Antibody Fv design against a YgjP-like metallopeptidase domain

The target is a YgjP-like metallopeptidase domain-containing protein, possibly represented here by a single domain. The site is a largely helical surface bordered by loops and short strands, where acidic side chains lie among aromatic and aliphatic patches.

Target sequence: MITTEEFKKEVWRLAYKVGVEPKEIHIRKMKNKWASCSAKGRLTFDSSILSESTETRFEIIIHELLHLKYPNHGKMFKRLLDAYLRNEIDIMMK

Starting Fv: VH: EVQLVQSGAEVKKPGSSVKVSCKASGGSFNKYYFSWVRQAPGQGLEWMGVISPYFDTENYAQKFQGRVTITADESTSTAYMELSSLRSEDTAVYYCARSLSVLLNIKYWGQGTLVTVSS VL: NFMLTQPHSVSESPGKTVTISCTRSSGSIGRSFVQWYQQRPGSAPTTVIYENNKLPSGVPDRFSGSIDSSSNSASLTISGLKTEDEADYYCQSYDLSVRYVVFGGGTKLTVL

Predicted structure:
């Protein structure tokens, strides 16, 4: 389990790697999704994400960061998600 | 607390289709990945495909591409696997399985659904 | 794509230690997490190791997992072997580049 501050630091680190700049990062209870991305660049994450594994957090964070550039889950979105996630998993496993 | 309950056993004729259901309880349905894995009698585990509503992704093993359709219904918290053009080789126990990530580290398995394809 | 190769069967006496190997045919075993599943006859599989070496709640700590880069393999080790450990064991990994899951062929463990 990590703190809200540690989680936001993780989001900013990944945002730098992806090359995006979220406007705001919020954590609140969300029932039916892990996160949302507003048109203005606000990212909101379900508070239960703080208790998830690092690998699960990486996938969710990168997914939402990519929505700042790509609104739909086309081929480019999916390729970039896989590439960024692969890179983070490789770093973690070393 | 998470349970995956599958539909009952089925007996099918060659050339027909089967649709197996997997009702999930004990958590938000849309957040998760749902895989289908089958096991023919005396054989090993064989991955068929996966779906995630949140990640808007679905993928099928090449062997089943064109014959399998995996769907999800959020309103009933139910995942489905439909296999068409059934052959005797498709006789197997079909499992649904749930994971949190595309890494497919399965934590929960359904009880299995026996599908028998007999001539 | 890659394959995961397991021995067809292994056997060992109660109280002893057994190791089941899972060798990856191409690409590094260390690039993807490995899971291990136990399946008793007539039952659904259950997870005994996830993410190479992590134990789910309720799995005895006599189960352990490891990765060996030099042989490009993963291993499941069961110490203090009990007759209840007699089951089929499957390793599993994935290829993220094509979003594909790979299971090993399975190993029948006999406790004599």
């Amino acid at each position: 389990m990590i703190t809200t501050e540690e989680f936001k630091k993780e989001v900013w680190r990944l945002a730098y790697k992806v090359g995006v700049e979220p406007k705001e990062i919020h954590i609140r209870k969300m029932k039916n999704k892990w996160a949302s991305c507003s048109a203005k660049g606000r990212l909101t994450f379900d508070s239960s994400i703080l208790s998830e594994s690092t690998e699960t957090r990486f996938e969710i964070i990168i997914h939402e960061l990519l929505h700042l550039k790509y609104p739909n889950h086309g081929k480019m979105f999916k390729r970039l998600l896989d590439a960024y996630l692969r890179n983070e998993i490789d770093i973690m496993m070393k | 607390e998470v349970q995956l309950v599958q539909s009952g056993a089925e007996v099918k004729k060659p050339g027909s289709s089967v649709k197996v259901s997997c009702k999930a309880s004990g958590g938000s349905f849309n957040k998760y990945y749902f895989s289908w894995v089958r096991q023919a009698p005396g054989q090993g585990l064989e991955w068929m495909g996966v779906i995630s509503p949140y990640f808007d992704t679905e993928n099928y093993a090449q062997k089943f591409q064109g014959r399998v359709t995996i769907t999800a219904d959020e309103s009933t918290s139910t995942a489905y696997m439909e296999l068409s053009s059934l052959r005797s080789e498709d006789t197997a126990v079909y499992y649904c399985a749930r994971s949190l990530s595309v890494l497919l580290n399965i934590k929960y398995w359904g009880q299995g659904t026996l599908v028998t394809v007999s001539s | 794509n890659f394959m995961l190769t397991q021995p067809h069967s292994v056997s060992e006496s109660p109280g002893k230690t057994v190791t089941i190997s899972c060798t990856r045919s191409s690409g590094s075993i260390g690039r993807s997490f490995v899971q291990w599943y136990q399946q008793r006859p007539g039952s659904a599989p259950t997870t005994v190791i996830y993410e190479n070496n992590k134990l789910p709640s309720g799995v005895p700590d006599r189960f352990s997992g490891s990765i060996d880069s030099s042989s490009n393999s993963a291993s499941l080790t069961i110490s203090g072997l009990k007759t209840e450990d007699e089951a089929d064991y499957y390793c599993q990994s994935y290829d993220l580049s094509v979003r594909y899951v790979v299971f090993g062929g399975g190993t029948k463990l006999t406790v004599l």

All structures and binding outcomes here are computed predictions, with no experiment behind them. H: and L: mark the binder's heavy and light chains, unprefixed residues belong to the target, and numbering is sequential along each chain. Each variant is made from the baseline, the best design so far, which is initially the starting Fv.

The complex bearing H:Y54F, H:L100R and L:G30T is predicted to be much tighter than the starting one. In CDR-H3, H:L100 only grazes T56, whereas arginine lies against W34 and forms a salt bridge with E52. Its long, flat-tipped cationic side chain plausibly suits an indole beside an acid. H:F54 gives up the tyrosine's hydrogen bond to E64 but still packs against K33, W34 and H63, and L:30 stays marginal to M93. All three mutations enter the baseline.

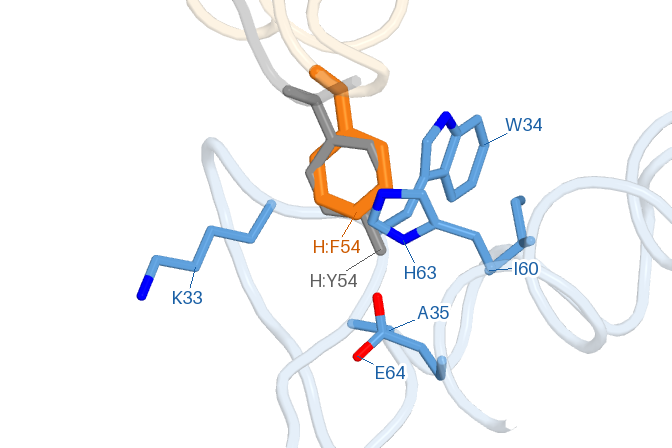
H:Y54F beside K33, W34, H63 and E64, with the old side chain gray, the new one orange and target residues blue. In every panel, a dashed line is a polar contact in that particular model; the text follows the consensus of the predictions, so the two can differ.

Predicted binding strength for the variant with H:S101R and L:S97E is far lower than for the baseline. H:S101 sits against E55 and hydrogen bonds to it; arginine trades that fit for a salt bridge to E55 and contact with S53. L:97 loses its backbone hydrogen bond to R86. Apparently complementary charges do not make up for these lost contacts, and both serines stay.

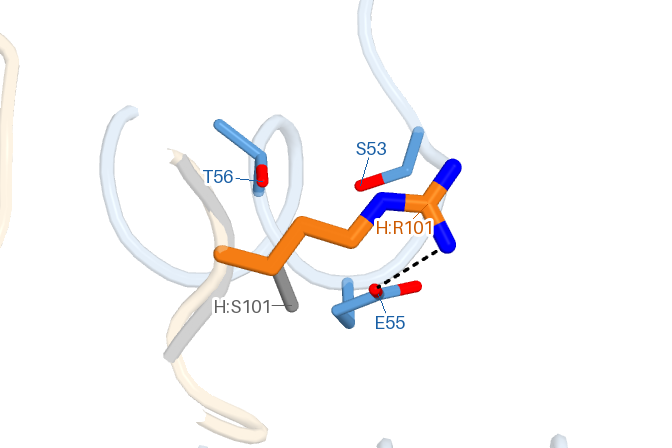
H:S101R with S53, E55 and T56.

In the variant with H:F54M and H:L103N, modelled recognition of the target is much poorer. Methionine keeps W34 but loses the ring's packing with K33 and H63. Asparagine adds a hydrogen bond to E55 but gives up the leucine's contact with I89, and the H:D56 hydrogen bond to H73 also disappears. Reduced nonpolar packing is a likely cause, and neither mutation is kept.

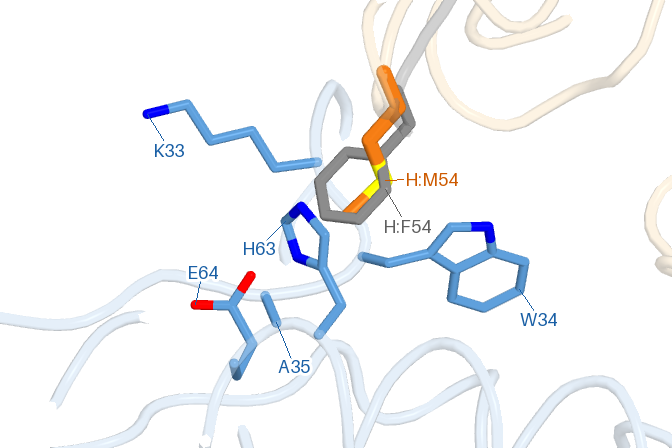
H:F54M with K33, W34, A35 and H63.

The pair L:V98T and L:R99K is predicted to help binding. In CDR-L3, L:R99 pairs with both E59 and D82, while lysine pairs with D82 alone and also packs against it, perhaps a neater fit. L:98 has no lasting target contact in either form, and H:F55 picks up W34. Both mutations are carried forward.

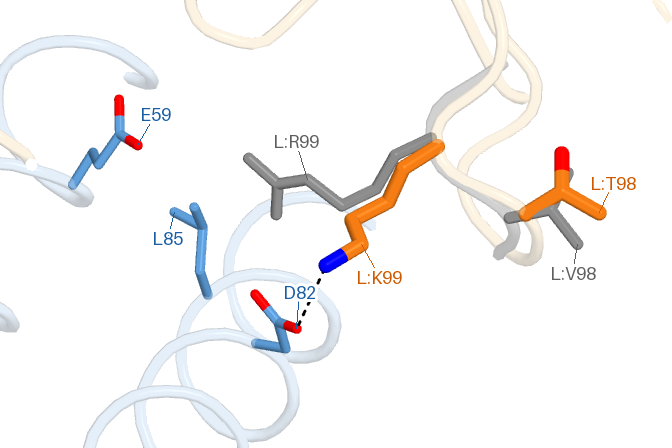
L:R99K and L:V98T with E59, D82 and L85.

With the reversions H:F54Y and L:T30G, the modelled complex seems about as tightly bound. Tyrosine exchanges packing on A35 and H63 for hydrogen bonds to the backbone of W34 and A35, while H:K31 loses its hydrogen bonds to M30 and W34. L:30 remains peripheral. The baseline stands, and the tolerance of both reversions points to H:L100R as the main source of the first gain.

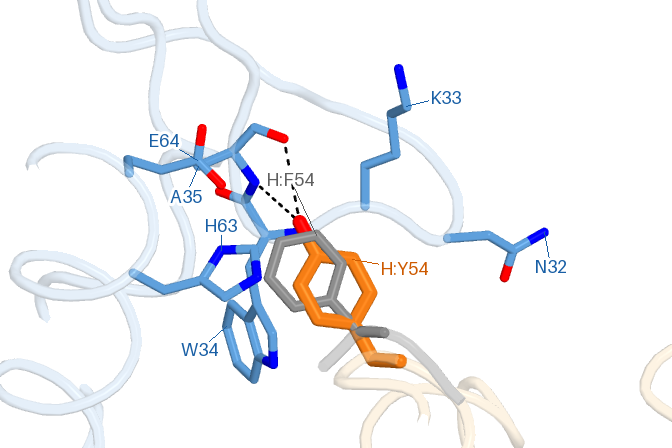
H:F54Y with K33, W34, A35 and H63.

Together, L:R31S, L:F33Y and L:E51Y make predicted binding stronger. In CDR-L2, L:E51 holds a negative charge close to E55; tyrosine instead hydrogen bonds to E55 and rests on S53. In CDR-L1, L:Y33 extends the ring's packing from M93 to M92, while L:31 only brushes M93 either way. Relief of charge repulsion is a reasonable explanation, though it is not isolated. All three join the baseline.

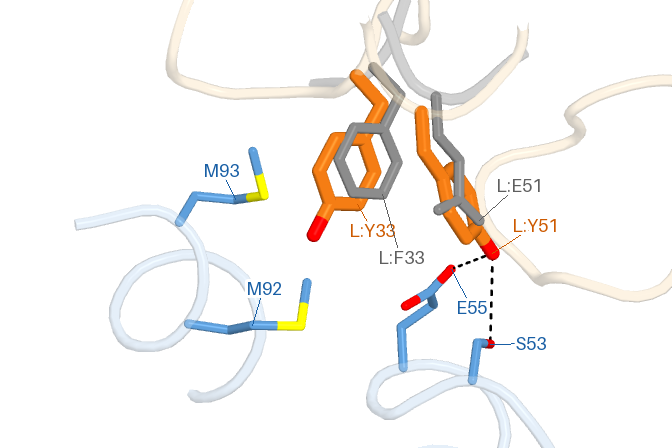
L:F33Y and L:E51Y with S53, E55, M92 and M93.

The complex bearing H:D56G, L:S31R and L:Y33F is expected to be much looser than the baseline's. In CDR-H2, H:D56 packs against and hydrogen bonds to H73, and its backbone bonds to K78; glycine keeps none of this. L:F33 loses M92. A new salt bridge from L:R31 to D90 seems too little compensation, and the variant is dropped.

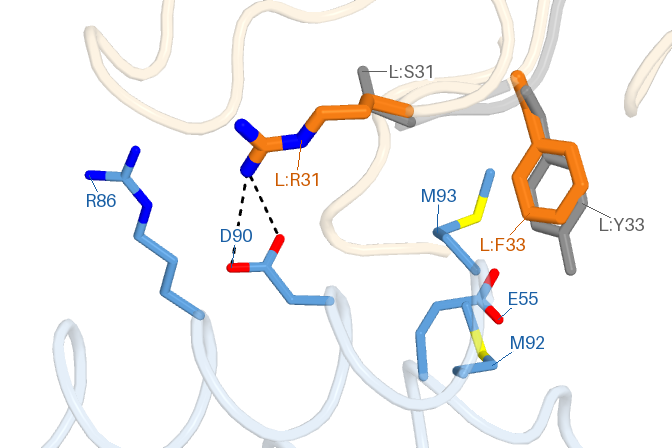
L:Y33F and L:S31R with D90, M92 and M93.

Computed binding strength with H:Y33W, H:F55L and L:L96F is far below the baseline's. H:F55 spans W34, E59, I60 and H63, but leucine packs only on H63, adding a backbone hydrogen bond to H73. H:W33 touches E59 without the tyrosine's hydrogen bond. L:F96 retains R86 and I89 and gains a backbone bond to R86. H:F54 and H:R100 also lose packing, which suggests a disturbed cluster around W34. None is adopted.

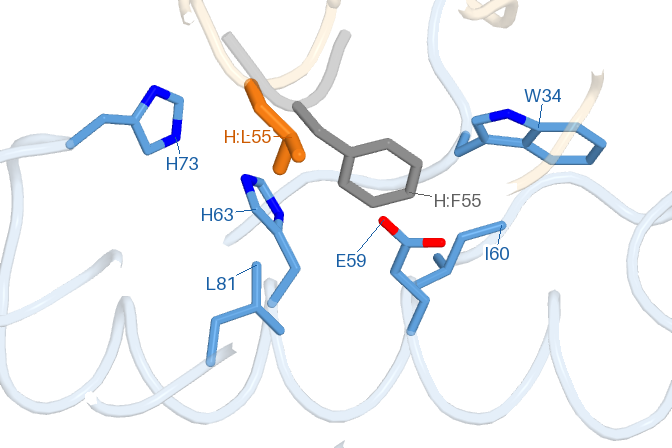
H:F55L with W34, E59, I60, H63 and H73.

In the variant with H:F54R and H:D56G, predicted recognition is much poorer. Of the phenylalanine's partners K33, W34, A35 and H63, arginine retains only W34, and glycine again releases H73 and K78. H:K31 gains a hydrogen bond to S48 but loses those to M30 and W34. CDR-H2 appears to lose much of its hold, and the baseline is unchanged.

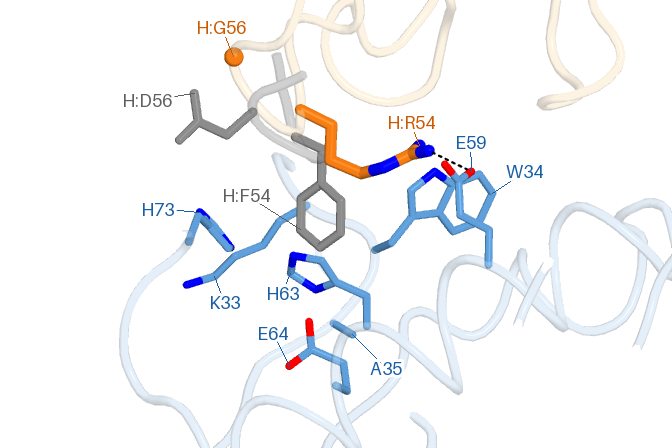
H:F54R and H:D56G with K33, W34, H63 and H73.

The pair H:Y33R and L:S31I seems to matter little for predicted binding. In CDR-H1, arginine turns the hydrogen bond with E59 into a salt bridge, while L:I31 scarcely reaches M93, like the serine. H:T57 gains K78, but H:F55 loses W34 and H:L103 loses I89, so the changes may cancel. Neither mutation is taken up.

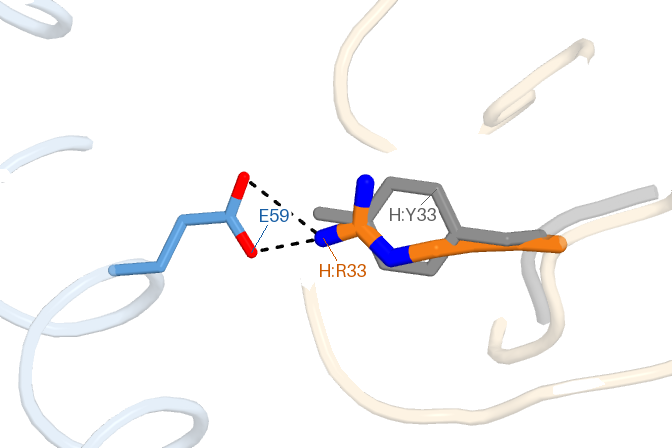
H:Y33R with E59.

With H:S28P, H:D56Y and H:R100Y, the modelled complex seems far more loosely bound. Proline removes the serine's hydrogen bond to the backbone of K31. H:Y56 still contacts H73 and K78 but no longer hydrogen bonds to H73. H:Y100 abandons W34 and E52 and merely grazes T56, as the original leucine does. That loss probably contributes heavily, though all three mutations remove interactions. The baseline stays.

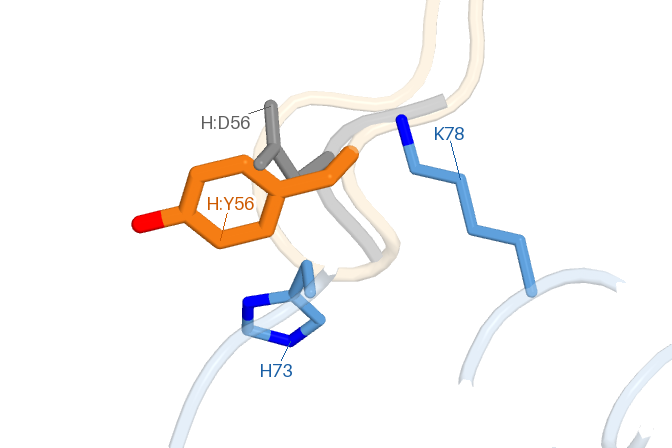
H:D56Y with H73 and K78.

Combining H:F55Y, H:R100K and L:T30M makes predicted binding much weaker. Lysine preserves the E52 salt bridge and tyrosine preserves packing on E59, I60 and H63, yet both lose W34. H:F54 also loses A35, while L:M30 stays at the fringe of M93. This suggests that charge alone may not replace arginine's packing on the indole, although the added hydroxyl at H:55 could share the blame. The variant is set aside.

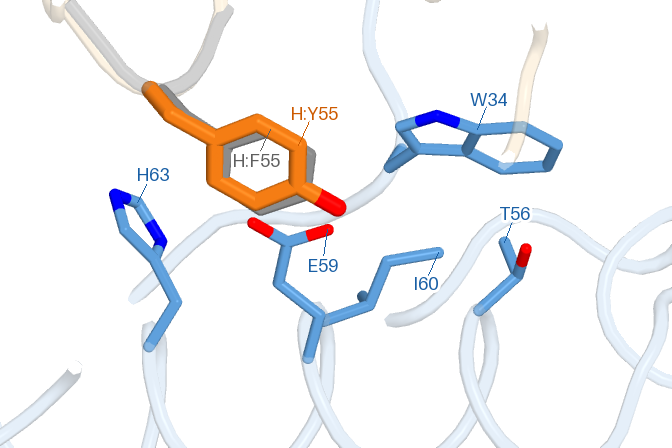
H:F55Y with W34, E59, I60 and H63.

The complex bearing L:Y51W and L:S97F is predicted to be much looser than the baseline's. Tryptophan still rests on S53 but loses the hydrogen bond to E55, and H:V102 also loses E55. L:F97 packs against R86, which the serine hardly reaches. That added packing apparently cannot offset a poorer fit around E55, and neither mutation is retained.

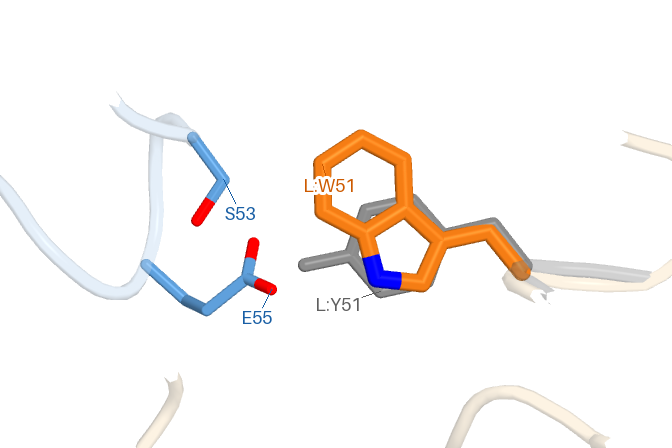
L:Y51W with S53 and E55.

Expected binding strength for the variant with H:Y33F and L:Y33F is far lower than for the baseline. H:F33 cannot hydrogen bond to E59, and L:F33 keeps M93 but loses M92. H:F54 and H:F55 also lose K33 and W34, respectively. Since only the hydroxyls are removed, at least one seems important, and both tyrosines remain in the baseline.

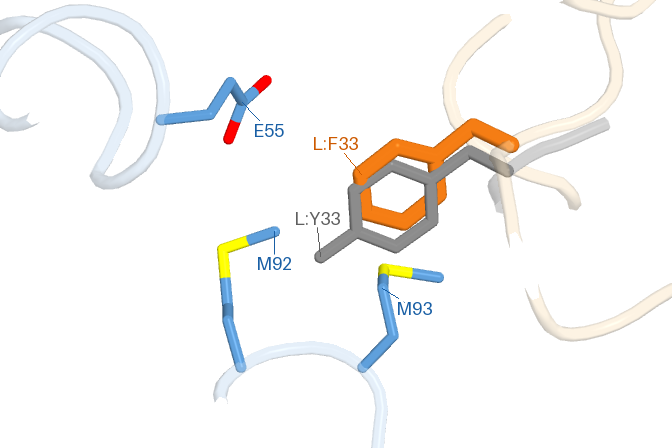
L:Y33F with E55, M92 and M93.

In the variant with L:S32I and L:K99Y, computed recognition is much poorer. Tyrosine still packs against D82, but a neutral hydrogen bond replaces the salt bridge. L:32 only skims M93 in either form. CDR-H3 also loses packing on E55 and I89, so the cost may come from the missing charge or from added bulk shifting that loop. Both mutations are discarded.

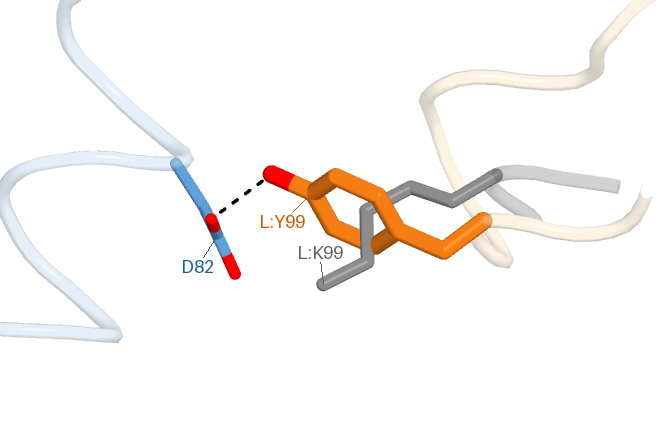
L:K99Y with D82.

The pair H:F29L and H:Y33K is predicted to help binding. Lysine forms a salt bridge with E59 in place of the tyrosine's hydrogen bond. H:29 has no persistent target contact before or after, but its neighbour H:N30 now packs on N32. H:T57 gains K78, and H:F55 loses W34. Because the H:R33 variant also bridges to E59 without a net gain, lysine's shape or an adjustment of CDR-H1 may matter beyond charge. Both mutations are kept.

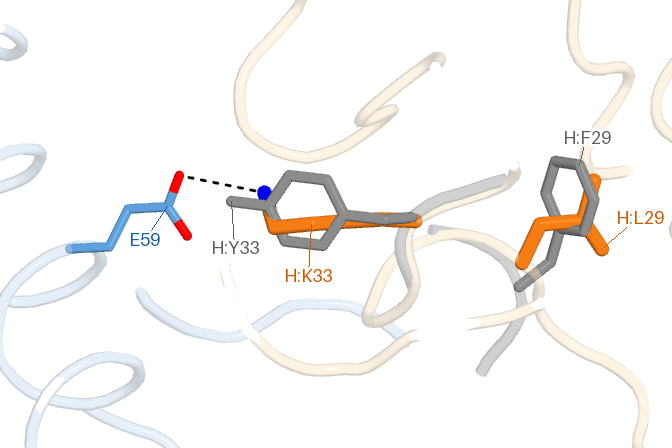
H:Y33K and H:F29L with E59.

This variant is the best overall, with a confidently modelled interface and predicted binding far stronger than at the start. It carries H:F29L, H:Y33K, H:Y54F, H:L100R, L:G30T, L:R31S, L:F33Y, L:E51Y, L:V98T and L:R99K.

Final Fv: VH: EVQLVQSGAEVKKPGSSVKVSCKASGGSLNKYKFSWVRQAPGQGLEWMGVISPFFDTENYAQKFQGRVTITADESTSTAYMELSSLRSEDTAVYYCARSRSVLLNIKYWGQGTLVTVSS VL: NFMLTQPHSVSESPGKTVTISCTRSSGSITSSYVQWYQQRPGSAPTTVIYYNNKLPSGVPDRFSGSIDSSSNSASLTISGLKTEDEADYYCQSYDLSTKYVVFGGGTKLTVL

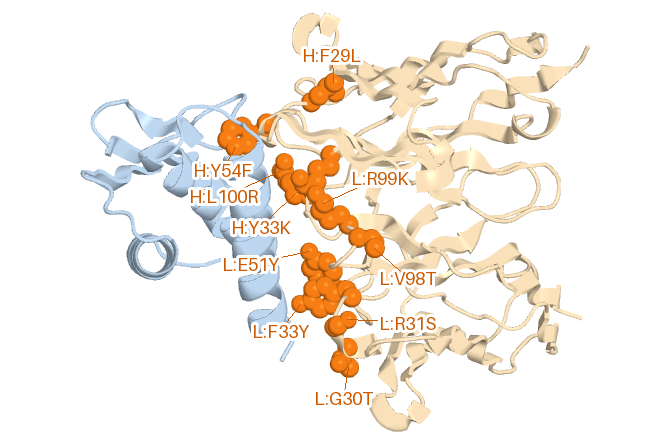
The whole final complex, with the target pale blue, the binder pale orange and side chains that differ from the start as orange spheres.

The predictions favor a binder that meets the target's acids with well-placed cations: H:K31 at D46, H:K33 at E59, L:K99 at D82 and especially H:R100, which engages both E52 and W34. Around E55 they favor neutral hydroxyl donors, H:S101 and L:Y51, with aliphatic H:V102 and H:L103 extending to L85 and I89. They also favor phenylalanine or tyrosine at H:54 against K33 and W34, phenylalanine at H:55 against I60 and H63, aspartate at H:56 for H73, and tyrosine at L:33 beside M93.

Since the mutations come in groups, the cautions for individual positions are inferences. The predictions argue against an acid or an oversized side chain facing E55, against losing the CDR-H2 rings or H:D56, and against leaving H:33 without a donor for E59. Even conservative exchanges deserve care, since lysine at H:100, tyrosine at H:55 and phenylalanine at L:33 all appear in variants with much weaker predicted binding.